The surface that this nanobody covered on its target, a GIY-YIG domain-containing protein from Planctobacterium marinum, was made up of a largely hydrophobic stretch of β-strand, flanking helices with several charged side chains, and a loop near the C-terminus. All structures and effects described here were computed, and none was confirmed by experiment.

Target sequence: MVAKTLMWFVYLLRVQQSQALYCGISNDLEARIASHRKGTGAKYLRNKPFELVWFMALEGRSLASKYEYQIKRLPKKEKERLVQNAPHPVHFDFSDQQ

Starting nanobody: QVQLQESGGGLEQPGGSLRLSCATSGVISSFNLIGWYRQAPGKQRELVATFLTESSTLYADFVEGRFTISRDNAKNTVYLQMNGLRPEDTAVYYCHAQRISPRRISVGNYWGQGTQVTVSS

The predicted pose of the binder on its target:
Amino acid sequence: MVAKTLMWFVYLLRVQQSQALYCGISNDLEARIASHRKGTGAKYLRNKPFELVWFMALEGRSLASKYEYQIKRLPKKEKERLVQNAPHPVHFDFSDQQ
Amino acid sequence: QVQLQESGGGLEQPGGSLRLSCATSGVISSFNLIGWYRQAPGKQRELVATFLTESSTLYADFVEGRFTISRDNAKNTVYLQMNGLRPEDTAVYYCHAQRISPRRISVGNYWGQGTQVTVSS
């Protein structure tokens, strides 16, 4: 119960035109992504197609904020390594739970 | 069916050292995150250290350079070397692994049973 209700996410979006990585946090990643797509989220992302390419789940907003700061400061090469290590649907199927 | 098994906890004096191990039943490189959390009585579970990639790690601020995370991919094992132990490090230490699917916006979290670390005051 506690882990489910306290989970926060640090995430990276790839902006398709510029290939830039945008970093944010949220306690409801699906809703936040939907908000960005509708143009009611971050101003930087309005009218810019993007794709969620990485995230990590953390217990609590304070921790998510700390690691958002650290992730943002990573060189682009290191951020790209995070994205490269994220599972690709072709290579992983999370729906195959027992 | 990922299983994580911690070992290496125990009782130590302030300033002492312990090395925790986490043996995994899965291929360690298949996880997006693998590392350590801890939980003291009455407190929320908190991150201690984790690999973000094979070469990038995050440490919590309270670690202050005293702990070092490492891994042995061939043995599917992650370690936490704990030096300069303090009474406030007393907690159950958990191995944690995470797999993600960005397209599905889904996450699998895997936790060990925990190992007790006690540092006398």
């Amino acid at each position: 119960m506690v882990a489910k209700t306290l989970m926060w996410f640090v995430y990276l979006l790839r902006v398709q035109q510029s290939q830039a990585l945008y970093c944010g946090i949220s306690n409801d990643l699906e809703a936040r992504i939907a908000s960005h797509r509708k143009g009611t989220g971050a101003k930087y992302l309005r009218n810019k197609p993007f794709e969620l390419v990485w995230f990590m789940a953390l217990e609590g907003r304070s921790l998510a904020s700390k690691y958002e700061y650290q992730i943002k400061r990573l060189p682009k090469k290191e951020k790209e390594r995070l994205v490269q290590n994220a599972p690709h649907p072709v290579h992983f199927d999370f729906s195959d739970q027992q | 069916q990922v299983q994580l098994q911690e070992s290496g906890g125990g009782l130590e004096q302030p300033g002492g050292s312990l090395r925790l191990s986490c043996a995994t039943s899965g291929v360690i490189s298949s996880f997006n995150l693998i590392g350590w959390y801890r939980q003291a009585p009455g407190k929320q579970r908190e991150l201690v250290a984790t690999f973000l990639t094979e070469s990038s790690t995050l440490y919590a601020d309270f670690v202050e350079g005293r702990f070092t995370i490492s891994r042995d991919n061939a043995k599917n094992t992650v370690y936490l070397q704990m030096n300069g132990l303090r009474p406030e490090d007393t907690a159950v230490y958990y191995c944690h692994a995470q797999r993600i699917s960005p397209r599905r916006i889904s996450v699998g979290n895997y936790w060990g049973q925990g190992t007790q670390v006690t540092v006398s005051s």

Residues were numbered sequentially along each chain, without an antibody numbering scheme. At the start, the binder's CDR3 lay along the target strand from Leu52 to Ala57 and reached the loop residues Phe92 and Phe94. CDR1 met target Met56 and Pro87, and CDR2 faced the helical surface from Tyr67 to Asn85. In the binder's framework, Arg45 and Asp61 formed salt bridges with target Glu59 and Lys66, respectively. Each round altered the best design so far, called the template, and only a variant that ranked higher took its place.

Round 1 made the replacement Ser55→Gly in CDR2, where the serine formed a hydrogen bond with target Arg81. Predicted affinity was essentially unchanged, and the serine was kept. Glycine made no consistent contact, while binder Leu52 gained one with target Ile71 and binder Thr53 lost one with target Asn85. The hydrogen bond probably contributed little, as is common where water can take a partner's place.

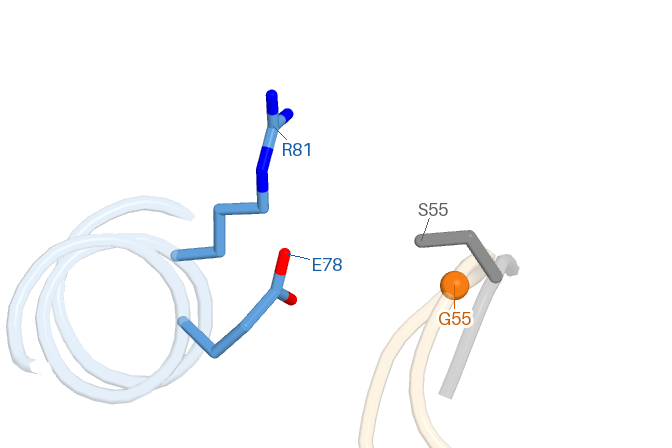
Ser55→Gly is shown near target Glu78 and Arg81, with the old side chain in gray, the new residue in orange and target residues in blue. The close-ups each come from a single predicted structure, whose polar contacts are dashed; the text goes by what most predictions agree on, which may be fewer bonds.

Round 2 introduced Ser29→Trp in CDR1, at a position with no lasting contact with the target. The variant ranked higher and became the template. Tryptophan made no lasting contact either, so the contacts did not explain the predicted gain.

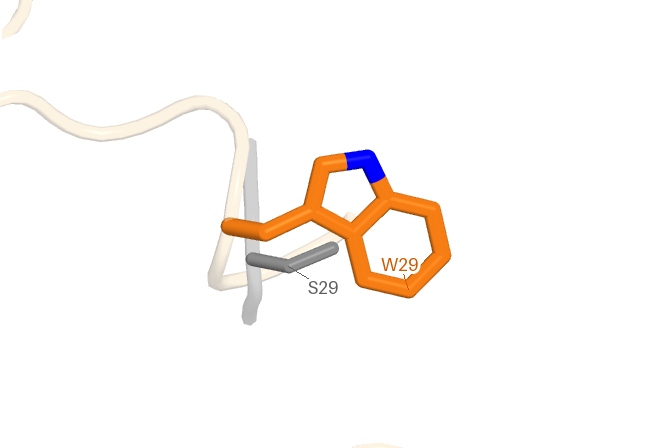
Ser29→Trp is shown with no target residue near enough to be drawn.

In round 3, Ser106→Leu changed a CDR3 residue that only grazed target Phe55. A large predicted loss followed, and the serine stayed. The variant could not be placed reliably on the target, which left its contacts unknown. One possibility was that the loop needed a small or polar residue here to keep its shape.

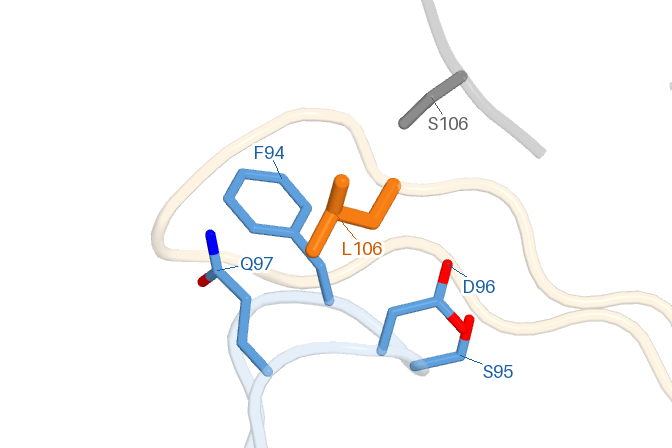
Ser106→Leu is overlaid on the template's pose beside target Phe94, Ser95, Asp96 and Gln97.

Round 4 tested Arg104→Tyr in CDR3. The arginine had formed a salt bridge with target Asp93 in the starting design, but had no regular partner in the current template. The replacement was predicted to impair binding and was dropped. Its modelled binding position was too uncertain to show whether the missing charge or the added ring was responsible.

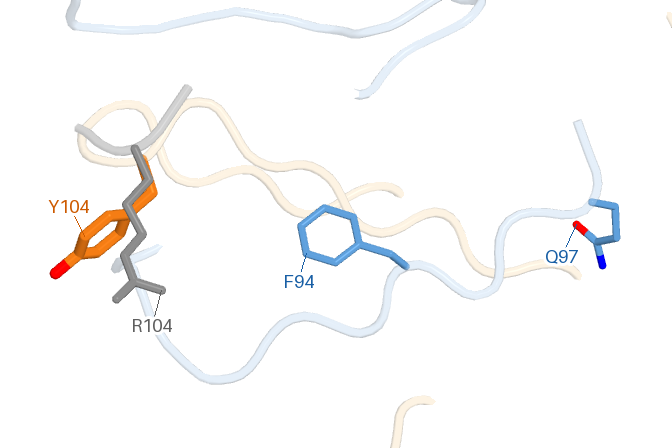
Arg104→Tyr is shown with target Phe94 and Gln97.

Round 5 brought Val107→Phe to CDR3, where the valine rested against target Ala57. Predicted affinity rose, and Phe107 entered the template. The ring kept the contact with Ala57 and extended to target Met7, Phe9 and Phe55, although binder Thr53 lost its contact with target Asn85. A broad aromatic side chain apparently suited this hydrophobic patch on the strands, much of which lay beyond the reach of valine.

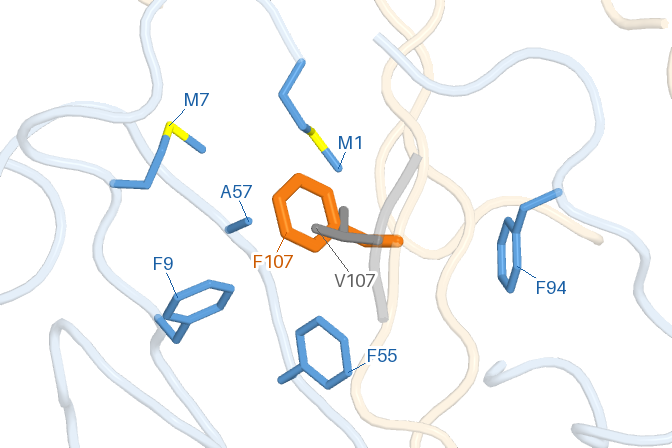
Val107→Phe is shown among target Met7, Phe9, Phe55 and Ala57.

Round 6 combined Ser101→Asn + Gly108→Tyr, both in CDR3. The serine lay against target Phe94, and the glycine brushed Phe94 and Gln97. The pair gave a predicted gain and was carried forward. Asn101 made only light contact with target Phe55 and Pro89, Tyr108 settled against Gln97, and binder Thr53 gained a hydrogen bond to target Glu78. Added packing or a change in loop shape might have helped, but this round could not assign the gain to either replacement.

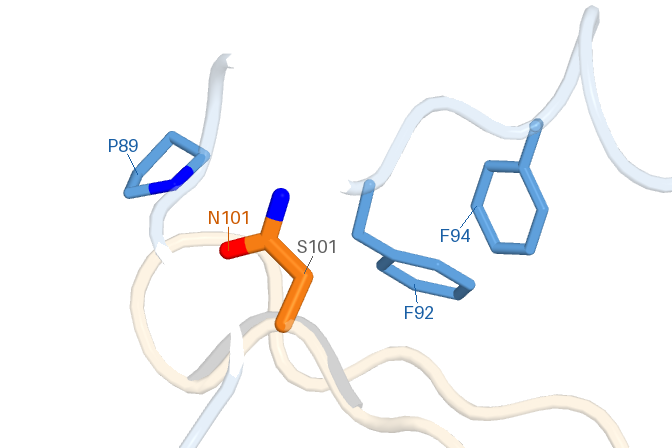
Ser101→Asn is shown beside target Pro89, Phe92 and Phe94.

In round 7, Ile100→Arg replaced a CDR3 side chain that nestled against target Trp54 and Phe55. The variant ranked far lower and was discarded. Arginine touched Phe55 and Ala86 but not Trp54, and the binder shifted on the target. New contacts appeared with target Tyr67 and Phe55, yet binder Asn32 lost its hydrogen bond to the Phe55 backbone, and binder Arg99 and Pro102 parted from target Pro87 and Leu52. A long, charged side chain probably fitted this aromatic surface poorly and unsettled its neighbors.

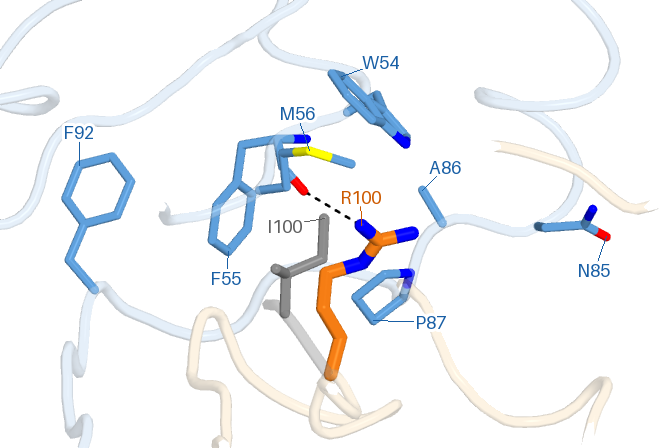
Ile100→Arg is shown with target Trp54, Phe55, Met56, Ala86 and Pro87.

Round 8 made Ile105→Arg, at a CDR3 position in contact with target Leu29, Glu30 and Leu52. Predicted affinity fell, so the isoleucine remained. Arginine formed a salt bridge with Glu30 and touched Ile33 and Leu52, but it gave up Leu29 and approached the positive charge of target Arg37. Repulsion and a poorer hydrophobic fit seemed to outweigh the new ion pair.

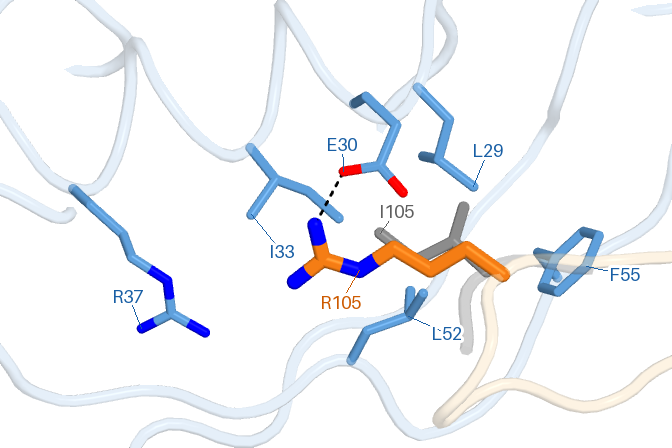
Ile105→Arg is shown among target Leu29, Glu30, Ile33, Arg37 and Leu52.

Round 9 examined Arg99→Gln in CDR3, where the arginine lay across target Pro87 and Phe92. The variant ranked about level with the template, which was retained. Glutamine contacted Phe92 and Phe94 instead, suggesting that packing against this loop did not require a positive charge.

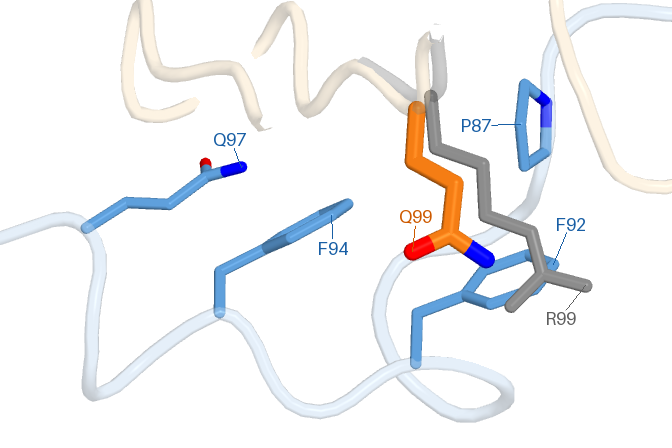
Arg99→Gln is shown near target Pro87, Phe92, Phe94 and Gln97.

In round 10, Asn109→Phe altered a CDR3 residue that had no persistent partner on the target. The result was a predicted loss, and the asparagine was kept. The ring did reach target Met7 and Ala57, and other binder residues gained contacts with target Leu63 and Tyr67. These additions did not account for the loss, and they illustrated that more contact need not mean better predicted binding.

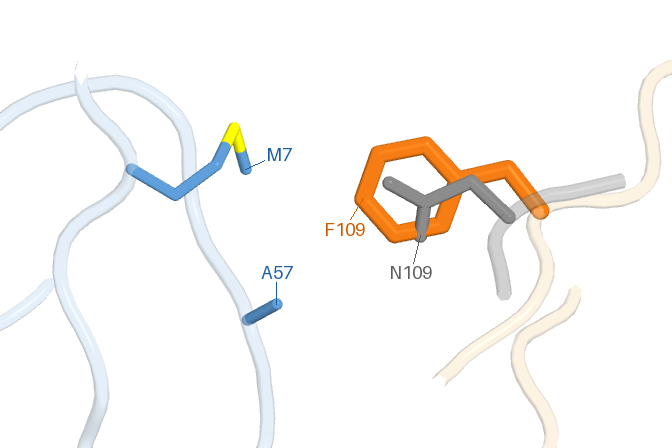
Asn109→Phe is shown beside target Met7 and Ala57.

Round 11 applied Phe107→Val to the ring that spanned target Met7, Phe9, Phe55 and Ala57. This reversion ranked lower and was not adopted. Valine again touched only Ala57, supporting the inference that the ring's coverage of the patch still mattered after the changes of round 6.

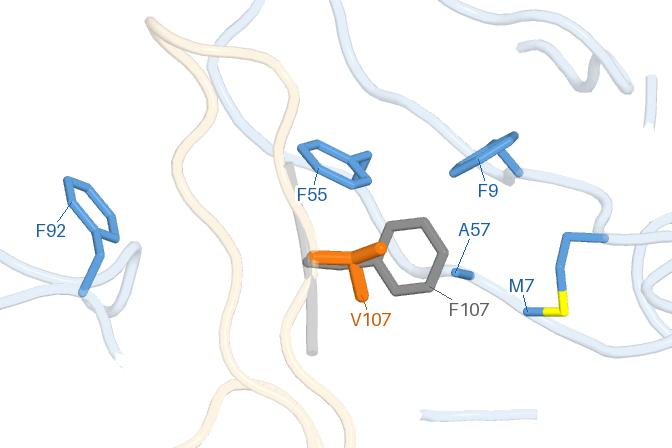
Phe107→Val is shown with target Met7, Phe9, Phe55, Ala57 and Phe92.

Round 12 tried Phe107→Leu against the same patch. Predicted affinity fell sharply, and phenylalanine again stayed. Leucine reached target Phe9, Phe55 and Ala57 but missed Met7, and binder Arg99 lost its contact with target Pro87. Leucine touched more of the patch than valine yet fared worse, so coverage alone could not explain the order. The flat aromatic shape was probably important, beyond simple hydrophobicity.

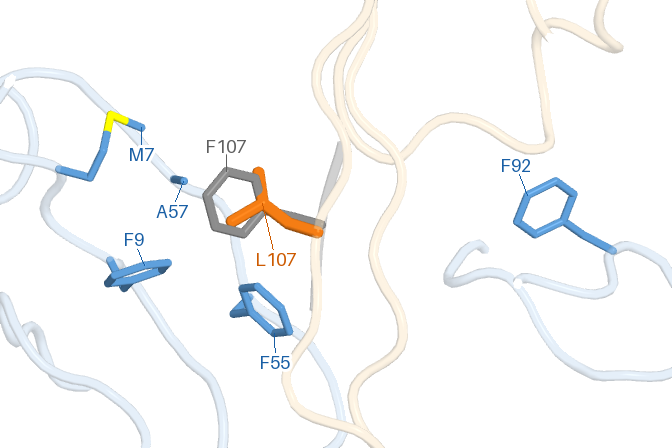
Phe107→Leu is shown against target Met7, Phe9, Phe55, Ala57 and Phe92.

In round 13, Tyr108→Pro replaced the CDR3 tyrosine that leaned on target Gln97. It was predicted to impair binding severely and was set aside. Proline made no stable contact with the target. Because it restricts the backbone and lacks an amide hydrogen, it may have distorted the loop next to binder Phe107.

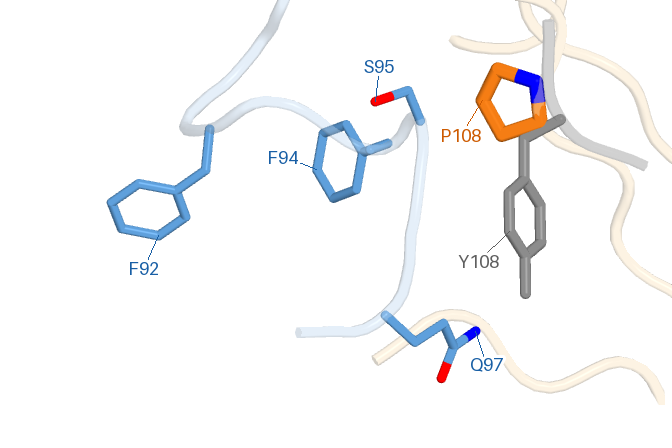
Tyr108→Pro is shown near target Phe92, Phe94, Ser95 and Gln97.

Round 14 made Leu33→Gly in CDR1, where the leucine sat against target Met56. The replacement was predicted to improve binding and joined the template. Glycine scarcely reached Met56, but the adjacent binder residue, Asn32, now lay against target Trp54 and formed a hydrogen bond with it. Binder Leu47 also moved from target Tyr67 to Leu63. Removing the side chain probably gave CDR1 the room or backbone freedom to bring Asn32 closer.

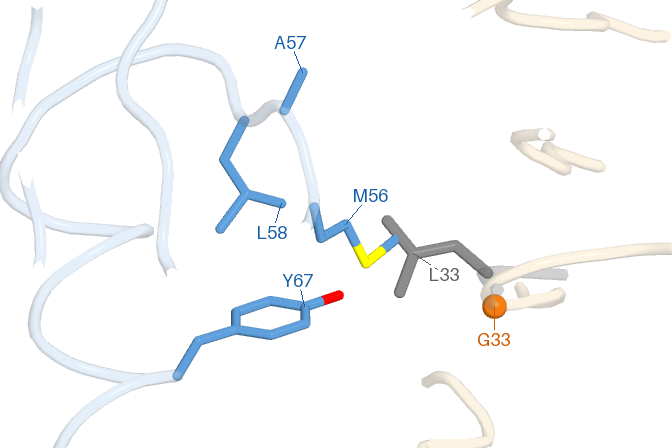
Leu33→Gly is shown with target Met56, Ala57, Leu58 and Tyr67.

Round 15 tested Tyr108→Thr, again at the residue touching target Gln97. There was no appreciable predicted change, and the template kept its tyrosine. Threonine found no regular partner, and binder Arg99 lost its contact with target Phe92. The tyrosine's contact therefore appeared dispensable, which pointed to the backbone as the likelier cause of the loss with proline.

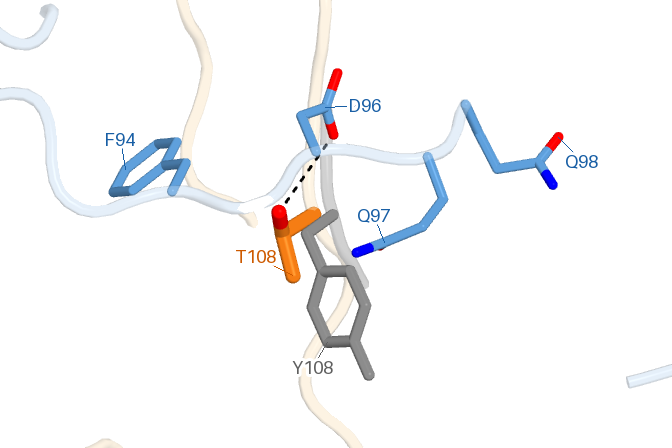
Tyr108→Thr is shown beside target Phe94, Asp96, Gln97 and Gln98.

Round 16 combined Gly33→Trp + Tyr110→Phe. The CDR1 glycine had only slight contact with target Met56, as did the CDR3 tyrosine with target Gln97. The variant ranked lower and was not kept. Trp33 pressed against target Trp54 and Met56, and Phe110 against Phe94, but the binder shifted. Its Leu47 regained target Tyr67, while Asn32 lost its packing and hydrogen bond with Trp54 and its bond to the Phe55 backbone. Bulk at position 33 may have displaced Asn32, in keeping with round 14, although the two replacements were not tested separately.

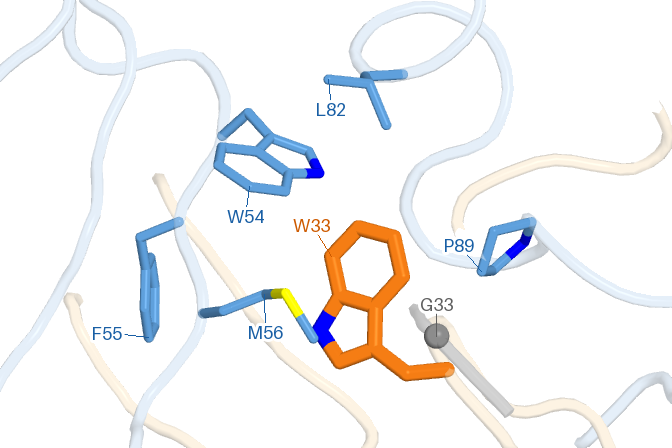
Gly33→Trp is shown among target Trp54, Phe55, Met56, Leu82 and Pro89.

The best design overall was the template from round 14, which carried Ser29→Trp + Leu33→Gly + Ser101→Asn + Val107→Phe + Gly108→Tyr. It ranked far higher than the starting nanobody, and its interface was predicted with confidence.

Final nanobody: QVQLQESGGGLEQPGGSLRLSCATSGVIWSFNGIGWYRQAPGKQRELVATFLTESSTLYADFVEGRFTISRDNAKNTVYLQMNGLRPEDTAVYYCHAQRINPRRISFYNYWGQGTQVTVSS

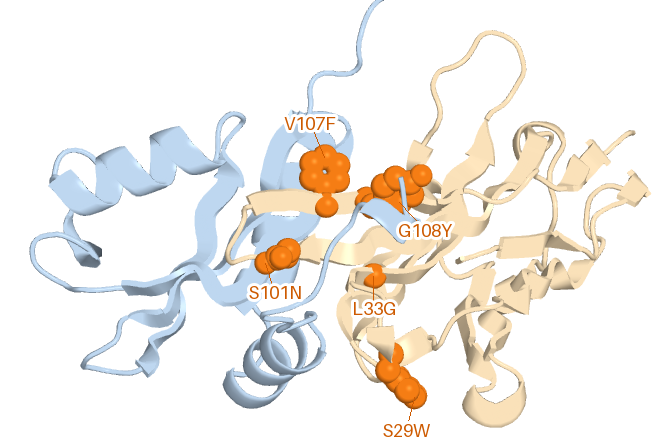
The final complex is shown with the target in pale blue, the binder in pale orange and the side chains that differ from the start as orange spheres.

Taken together, the predictions favored a binder whose CDR3 laid hydrophobic side chains over the target's strands. They preferred an aromatic ring at position 107, against target Met7, Phe9, Phe55 and Ala57, with isoleucine at 100 against target Trp54 and Phe55 and at 105 against target Leu29 and Leu52. In CDR1 they favored glycine at 33, beside an Asn32 hydrogen-bonded to target Trp54 and the Phe55 backbone, and, for unexplained reasons, tryptophan at 29. Around this core, CDR2 formed hydrogen bonds with target Glu78 and Arg81, and the framework salt bridges persisted, although their importance was never tested.

Binder positions 55, 99 and 108 tolerated glycine, glutamine and threonine, respectively. The predictions disfavored arginine at 100 or 105, valine or leucine at 107, proline at 108, phenylalanine at 109 and probably bulk at 33. They also disfavored tyrosine at 104 and leucine at 106, though no reliable structure showed why.